Q: What is the target?

A: A RidA family protein from Chloroflexota. The binder is a nanobody, numbered sequentially along its chain rather than by an antibody scheme. All structures and binding effects here are computed, not measured.

Q: The target sequence is: MAITLINPPALARPSGFSHGILVTGGRLLFLSGQTASNAEGRIVAPGDLVAQYEQVLRNLQAVVESAGGTMQDIVKMTIFVSNRDDYHAHLKQLGKVHRSFFGIYYPATALFEISRFFQDEALIEIEGLAVIGSDE

The starting nanobody is: EVKLVESGGGLVQPGGSLRLSCAASGSISSRYILGWYRQTPGKQRDLVADINVYGMTYYGDSVKGRFTISRDNTKNTVYLQMNSLKPEDTAVYYCYGWLNPDVKYWGQGTQVTVSS

Folding the sequences together gives this model.
């Protein structure tokens, strides 16, 4: 499996994402949207976006590791937030959390503010796509 | 049991070069993010450089343009080429490997001294 970042010089230099990710080979893992649910299905840390972001990433980690991958294998994410201004106000802290799971790597990412989540306490939800190596 | 073993440290004059190596033994995956931290006495360890599974690299501001990190996944080895060394680069350099927030390993450290 090979992964190539596609960042054309004709586009603005990306910050916090990759313009495109080209994958050759591997197995597709479709990642359902994750909120900050714990094992009992309850949203942790109501009102705390940064803590919820960390829990969402831990939930995604659990799914990709169960498929034999790592967080580095996530190639696409769509991030939904309840309050874009809250996200912007916490970019530093969110960046620290991101780095602890992905290092310097950013999947191809879109971010949107939405009206409401399925659960009232959710502040963030992330869905995505991973490609797991087939060299077993 | 994963072990990270650094080599290549030593004494060098300002403007000189050194190449550090870190060999991983045990079952370290090519998927680990590998890198180097450095520590001067009385200070916290600072990230010098790291490199992920796809070859993407990060450099601390004080070393950007002077240091180059690379990895050889067939040997489970990471290298740090240090050029244009300055007295402020004097530190113990630690190899560091991690997979996720819960799986992290440190080497024993190798001394780099830049002195005239």

Where is the site?

A: It spans the target's strand residues I3 and L5, helical positions including R58, E65, Q72, D73 and R99 to F102, and loop positions including T70, G103 to Y105, and D135.

Q: In the binder's CDR2, M56 lies against target L5 and Y105, and Y58 against I104. How does M56→Q/Y58→E change affinity?

A: It probably raises it, and this variant becomes the parent, the base for further swaps. Q56 touches target L5 and I104, while E58 keeps I104 and forms a salt bridge with R99. That charge pairing may outweigh the hydrogen bonds lost from binder N52 and Y54, though neither swap is tested alone.

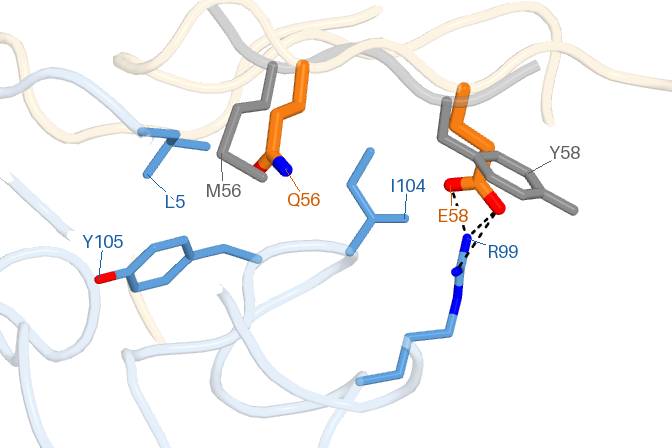
M56→Q/Y58→E beside target L5, R99, I104 and Y105, with old side chains gray, new ones orange and target residues blue. Here and below, any dashes link polar atoms that lie close in one sampled model; some don't hold up in repeat predictions, and the text doesn't count them.

Q: Binder I33 in CDR1 only grazes target Q72, F102 and G103, while W98 in CDR3 rests on S100, F101 and G103. What is the net effect of I33→Q/W98→F?

A: A predicted gain, giving a new parent. Q33 meets target G103 and I104 and hydrogen-bonds to the I104 backbone, which an isoleucine side chain cannot do. F98 adds target F102, and binder D50 now pairs with R99. Either swap could contribute.

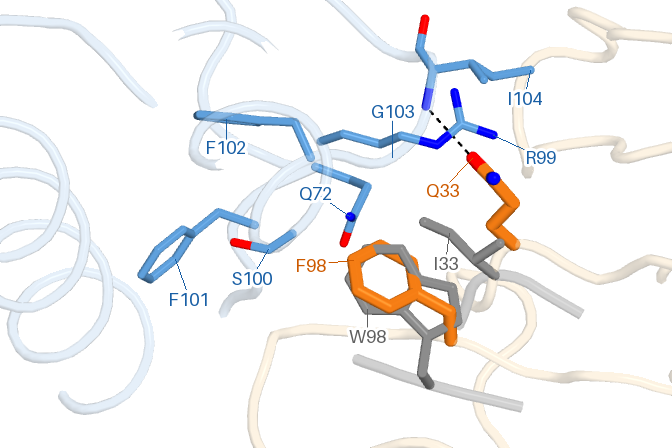
I33→Q/W98→F near target Q72 and R99 through I104.

Q: Binder Y54 covers target I3, L5 and Y105 and hydrogen-bonds to the Q72 backbone. Does Y54→T improve binding, or is it a liability?

A: It is a predicted liability, so the parent stays. T54 touches only target L5. Threonine seems too short to span the hydrophobic patch or reach the backbone.

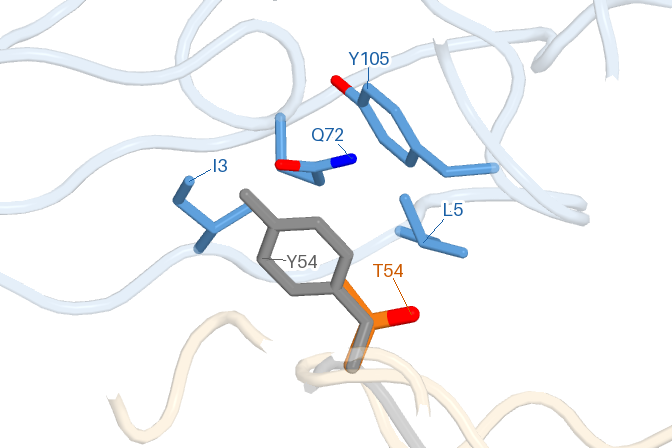
Y54→T with target I3, L5, Q72 and Y105.

Q: Binder V53 in CDR2 has no lasting target contact. How would you rate V53→R for affinity?

A: Positive, most likely, and it is carried forward. R53 forms a salt bridge with target D73, which binder R31 gives up. Position 53 may be the better place from which to reach that acid.

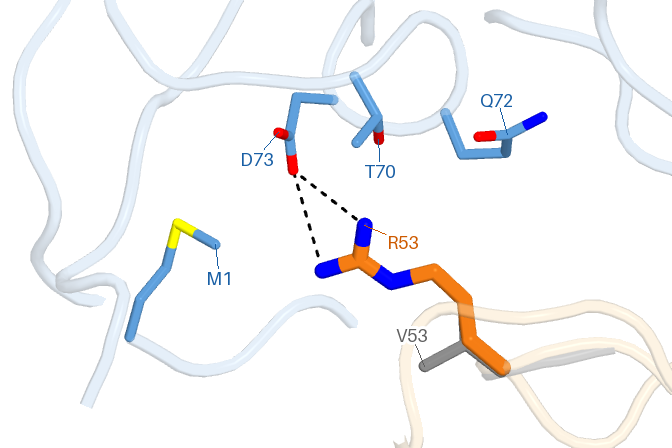
V53→R near target T70, Q72 and D73.

Q: Binder N52 sits against target I104, and L99 in CDR3 against T70. What does N52→S/L99→P do to binding?

A: It greatly impairs predicted binding and is dropped. S52 keeps target I104, but P99 hardly reaches T70. Binder F98 also loses target F102, and binder N100 its hydrogen bond to E65. Proline may distort CDR3, although the serine could share the blame.

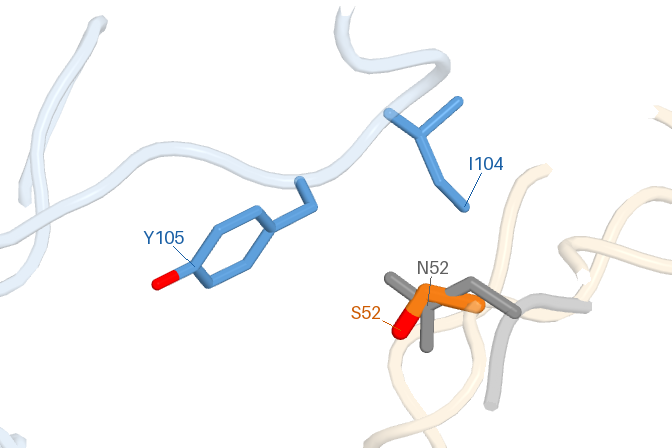
N52→S beside target I104 and Y105.

Q: Binder R31 in CDR1 now pairs with target D135. How does R31→K change affinity?

A: It probably leaves it about the same, and the parent stays. K31 loses the salt bridge and just brushes target T70, suggesting that this pairing adds little.

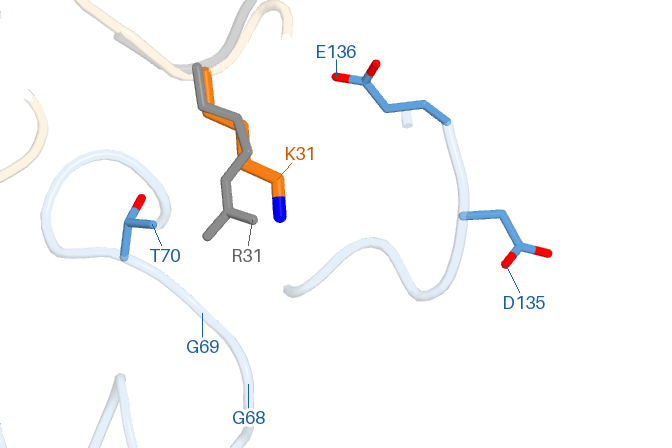
R31→K near target G68, T70 and D135.

Q: Binder N52 contacts target I104, and R53 pairs with D73. What is the net effect of N52→F/R53→H?

A: A large predicted loss, so neither is kept. The binder's placement becomes too uncertain to read contacts from. Phenylalanine might crowd the interface, and mostly neutral histidine is a poor substitute for arginine's charge, but both are guesses.

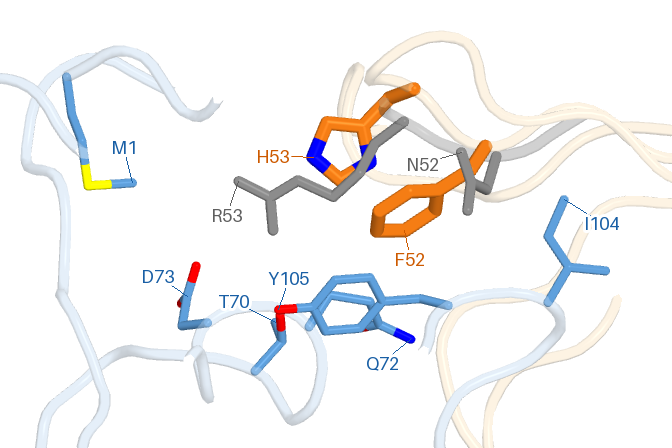
N52→F/R53→H with target Q72, D73, I104 and Y105.

Q: Binder Q33 meets target G103 and bonds to the I104 backbone, while E58 touches I104 and pairs with R99. Does Q33→I/E58→D help or hurt?

A: It is predicted to hurt badly and is set aside. I33 loses the hydrogen bond, and the shorter D58 keeps target I104 but loses R99. Binder F98 also slips off target F102 and G103. Either missing polar link could matter.

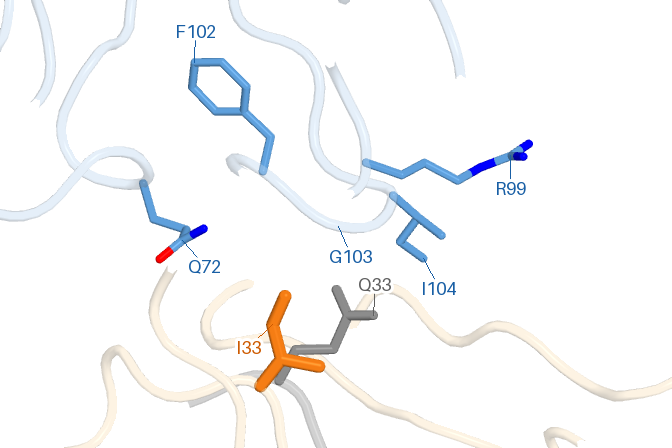
Q33→I with target Q72, F102, G103 and I104.

Q: Binder Y54 holds target I3, L5, Y105 and the Q72 backbone, and P101 in CDR3 lies on target S100 and F101. How does Y54→L/P101→L rate?

A: Strongly negative, most likely, so the parent stays. L54 keeps the hydrophobic contacts but loses the hydrogen bond. L101 touches target F101 and bonds backbone to backbone with S100, and new polar contacts appear elsewhere. The contacts don't readily explain so large a drop, though losing tyrosine's hydroxyl or proline's rigidity may contribute.

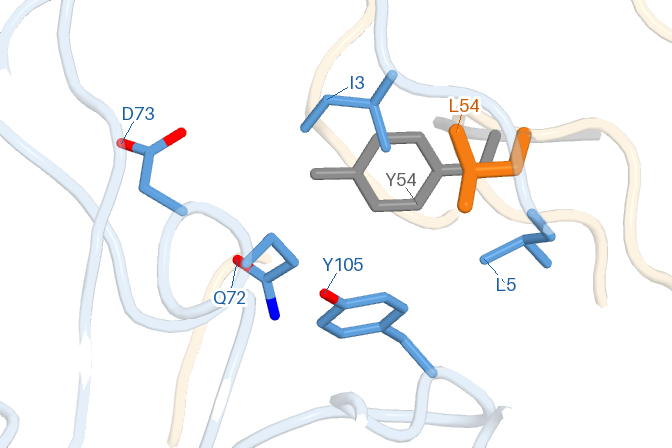
Y54→L near target I3, L5, Q72 and Y105.

Q: Binder R31 pairs with target D135, and Q33 engages G103 and I104. What does R31→K/Q33→I do to binding?

A: It sharply impairs it in the model and is not kept. K31 pairs with target D73, but I33 again lacks the backbone bond, binder F98 again loses F102 and G103, and binder D50 loses R99. Since R31→K alone is about neutral, Q33→I is the likely cause.

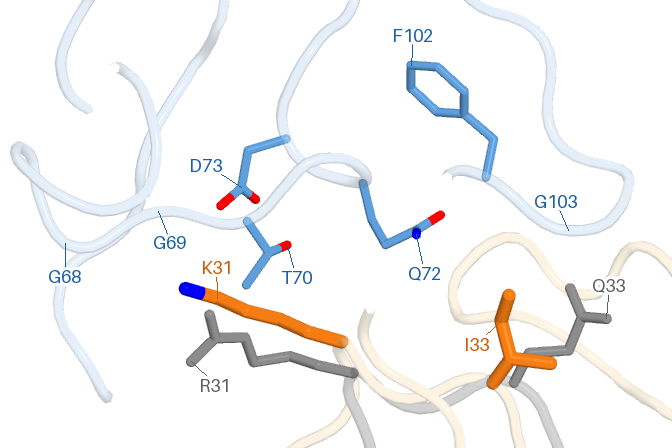
R31→K/Q33→I with target T70, Q72, D73, F102 and G103.

Q: Binder Y32 in CDR1 makes no steady contact, and N100 in CDR3 hydrogen-bonds to target E65. How does Y32→F/N100→S change affinity?

A: It probably raises it, and this becomes the parent. F32 still has no steady contact and the new serine only skims the target, but binder D102 gains a hydrogen bond to target Q61. With one bond traded for another, the contacts leave the gain unexplained.

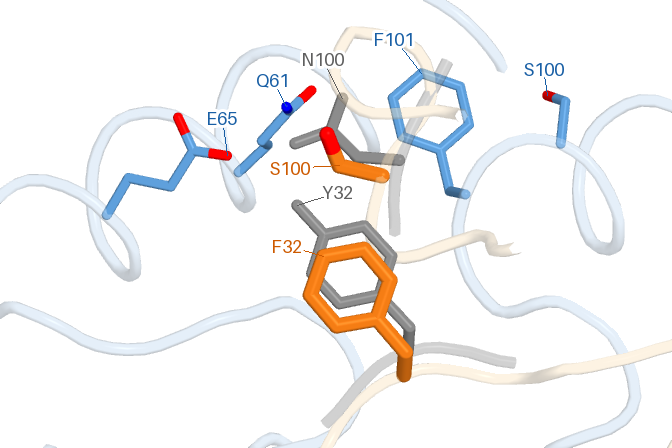
Y32→F/N100→S with target Q61, E65, S100 and F101.

Q: Binder S30 in CDR1 has no regular partner, while P101 now nestles against target R58, Q61, S100 and F101. What is the net effect of S30→L/P101→Y?

A: A predicted loss, so the parent stays. L30 finds no partner either. Y101 hydrogen-bonds to target E54 and R58, but two salt bridges disappear: binder D102 with target R58, and binder R53 with D135. The bulky ring may displace better interactions than it makes.

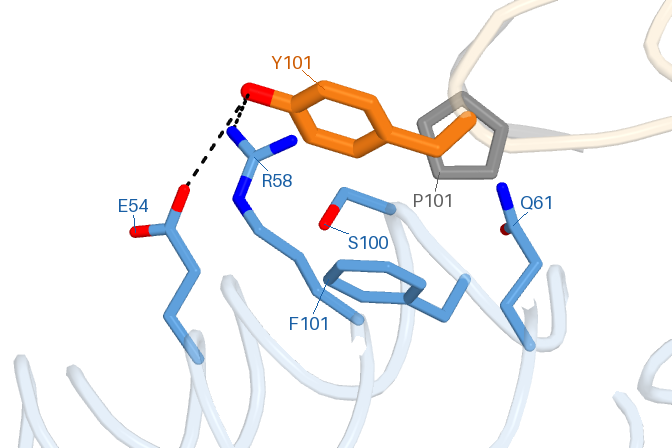
P101→Y among target E54, R58, Q61, S100 and F101.

Q: Binder S29 in CDR1 has no steady contact, and R31 now only brushes target G68 and D135. Is S29→T/R31→K an improvement or a liability?

A: Neither; it is predicted to be about neutral and is not adopted. Neither new residue holds a contact, consistent with both lying at the interface's edge.

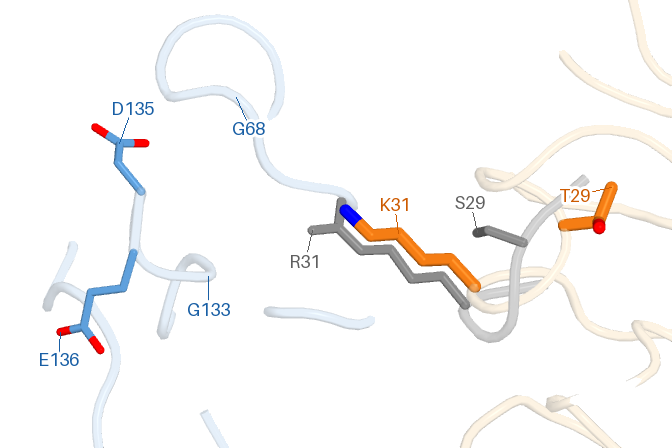
S29→T/R31→K near target G68, D135 and E136.

Q: Binder L99 rests on target T70. Binder D102 pairs with target R58 and bonds to Q61, though it lies near the like-charged E65. How would you rate L99→A/D102→S?

A: Strongly negative, most likely, and it is dropped. A99 leaves target T70, while S102 loses R58 and scarcely touches Q61. Any relief from repulsion appears too small to offset the lost packing and polar links.

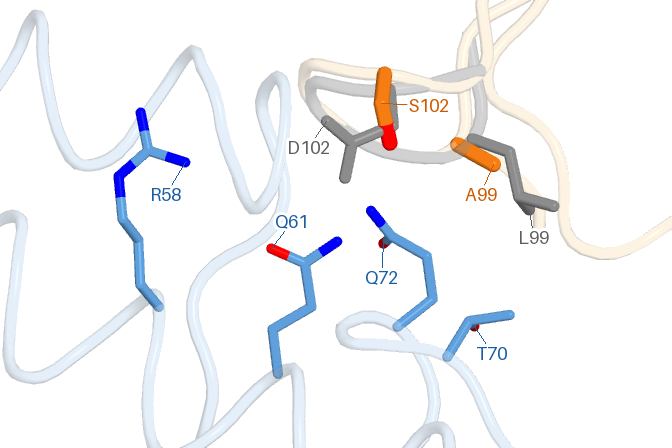
L99→A/D102→S with target R58, Q61, T70 and Q72.

Q: Binder Y54 lies on target I3 and Y105 and bonds to the Q72 backbone, and L99 contacts T70. What does Y54→E/L99→F do to binding?

A: It severely impairs predicted binding, so the parent stays. F99 keeps target T70, but binder E54 touches only L5, and binder R53 loses D135. A carboxylate probably suits this hydrophobic patch poorly, though the larger F99 may also cost something.

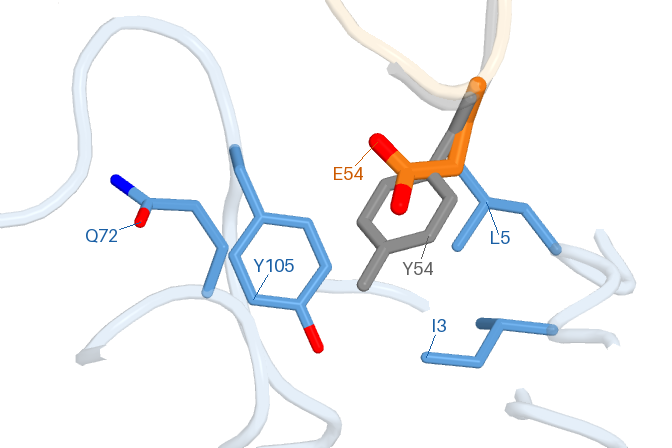
Y54→E beside target I3, L5, Q72 and Y105.

Q: Which design is best overall?

A: The one carrying Y32→F/I33→Q/V53→R/M56→Q/Y58→E/W98→F/N100→S. It is predicted to bind far better than the start, with a confidently modelled interface.

Its sequence is: EVKLVESGGGLVQPGGSLRLSCAASGSISSRFQLGWYRQTPGKQRDLVADINRYGQTEYGDSVKGRFTISRDNTKNTVYLQMNSLKPEDTAVYYCYGFLSPDVKYWGQGTQVTVSS

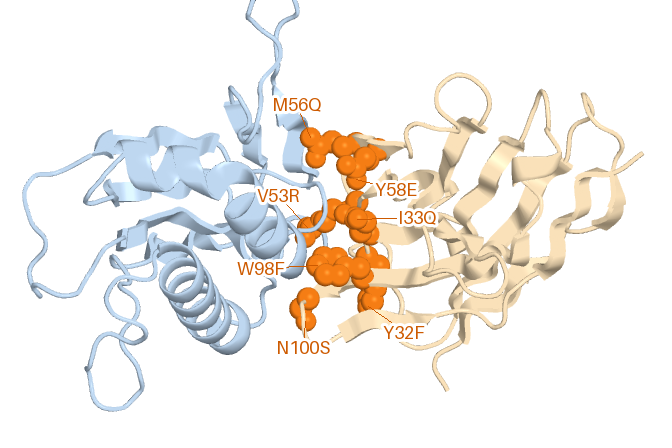
The whole final complex, with the target pale blue, the binder pale orange and side chains that differ from the start as orange spheres.

Q: What does this target want from a binder?

A: The predictions favor hydrophobic packing ringed by complementary charges. Binder Q33 supplies a hydrogen bond to the target's I104 backbone, and binder Y54 combines a ring for I3 and Y105 with a bond to the Q72 backbone. The binder's R53 meets target D73 and D135, its D50 and E58 meet R99, and its D102 meets R58. Binder F98 covers target S100 to G103, flanked by L99 on T70 and a compact P101.

The predictions disfavor isoleucine at binder position 33 and threonine at 54. Other replacements at 54, and swaps at 52, 99, 101 and 102, also fare poorly, but only in pairs, so their individual costs are uncertain. Binder positions 29 and 31 appear to tolerate conservative swaps.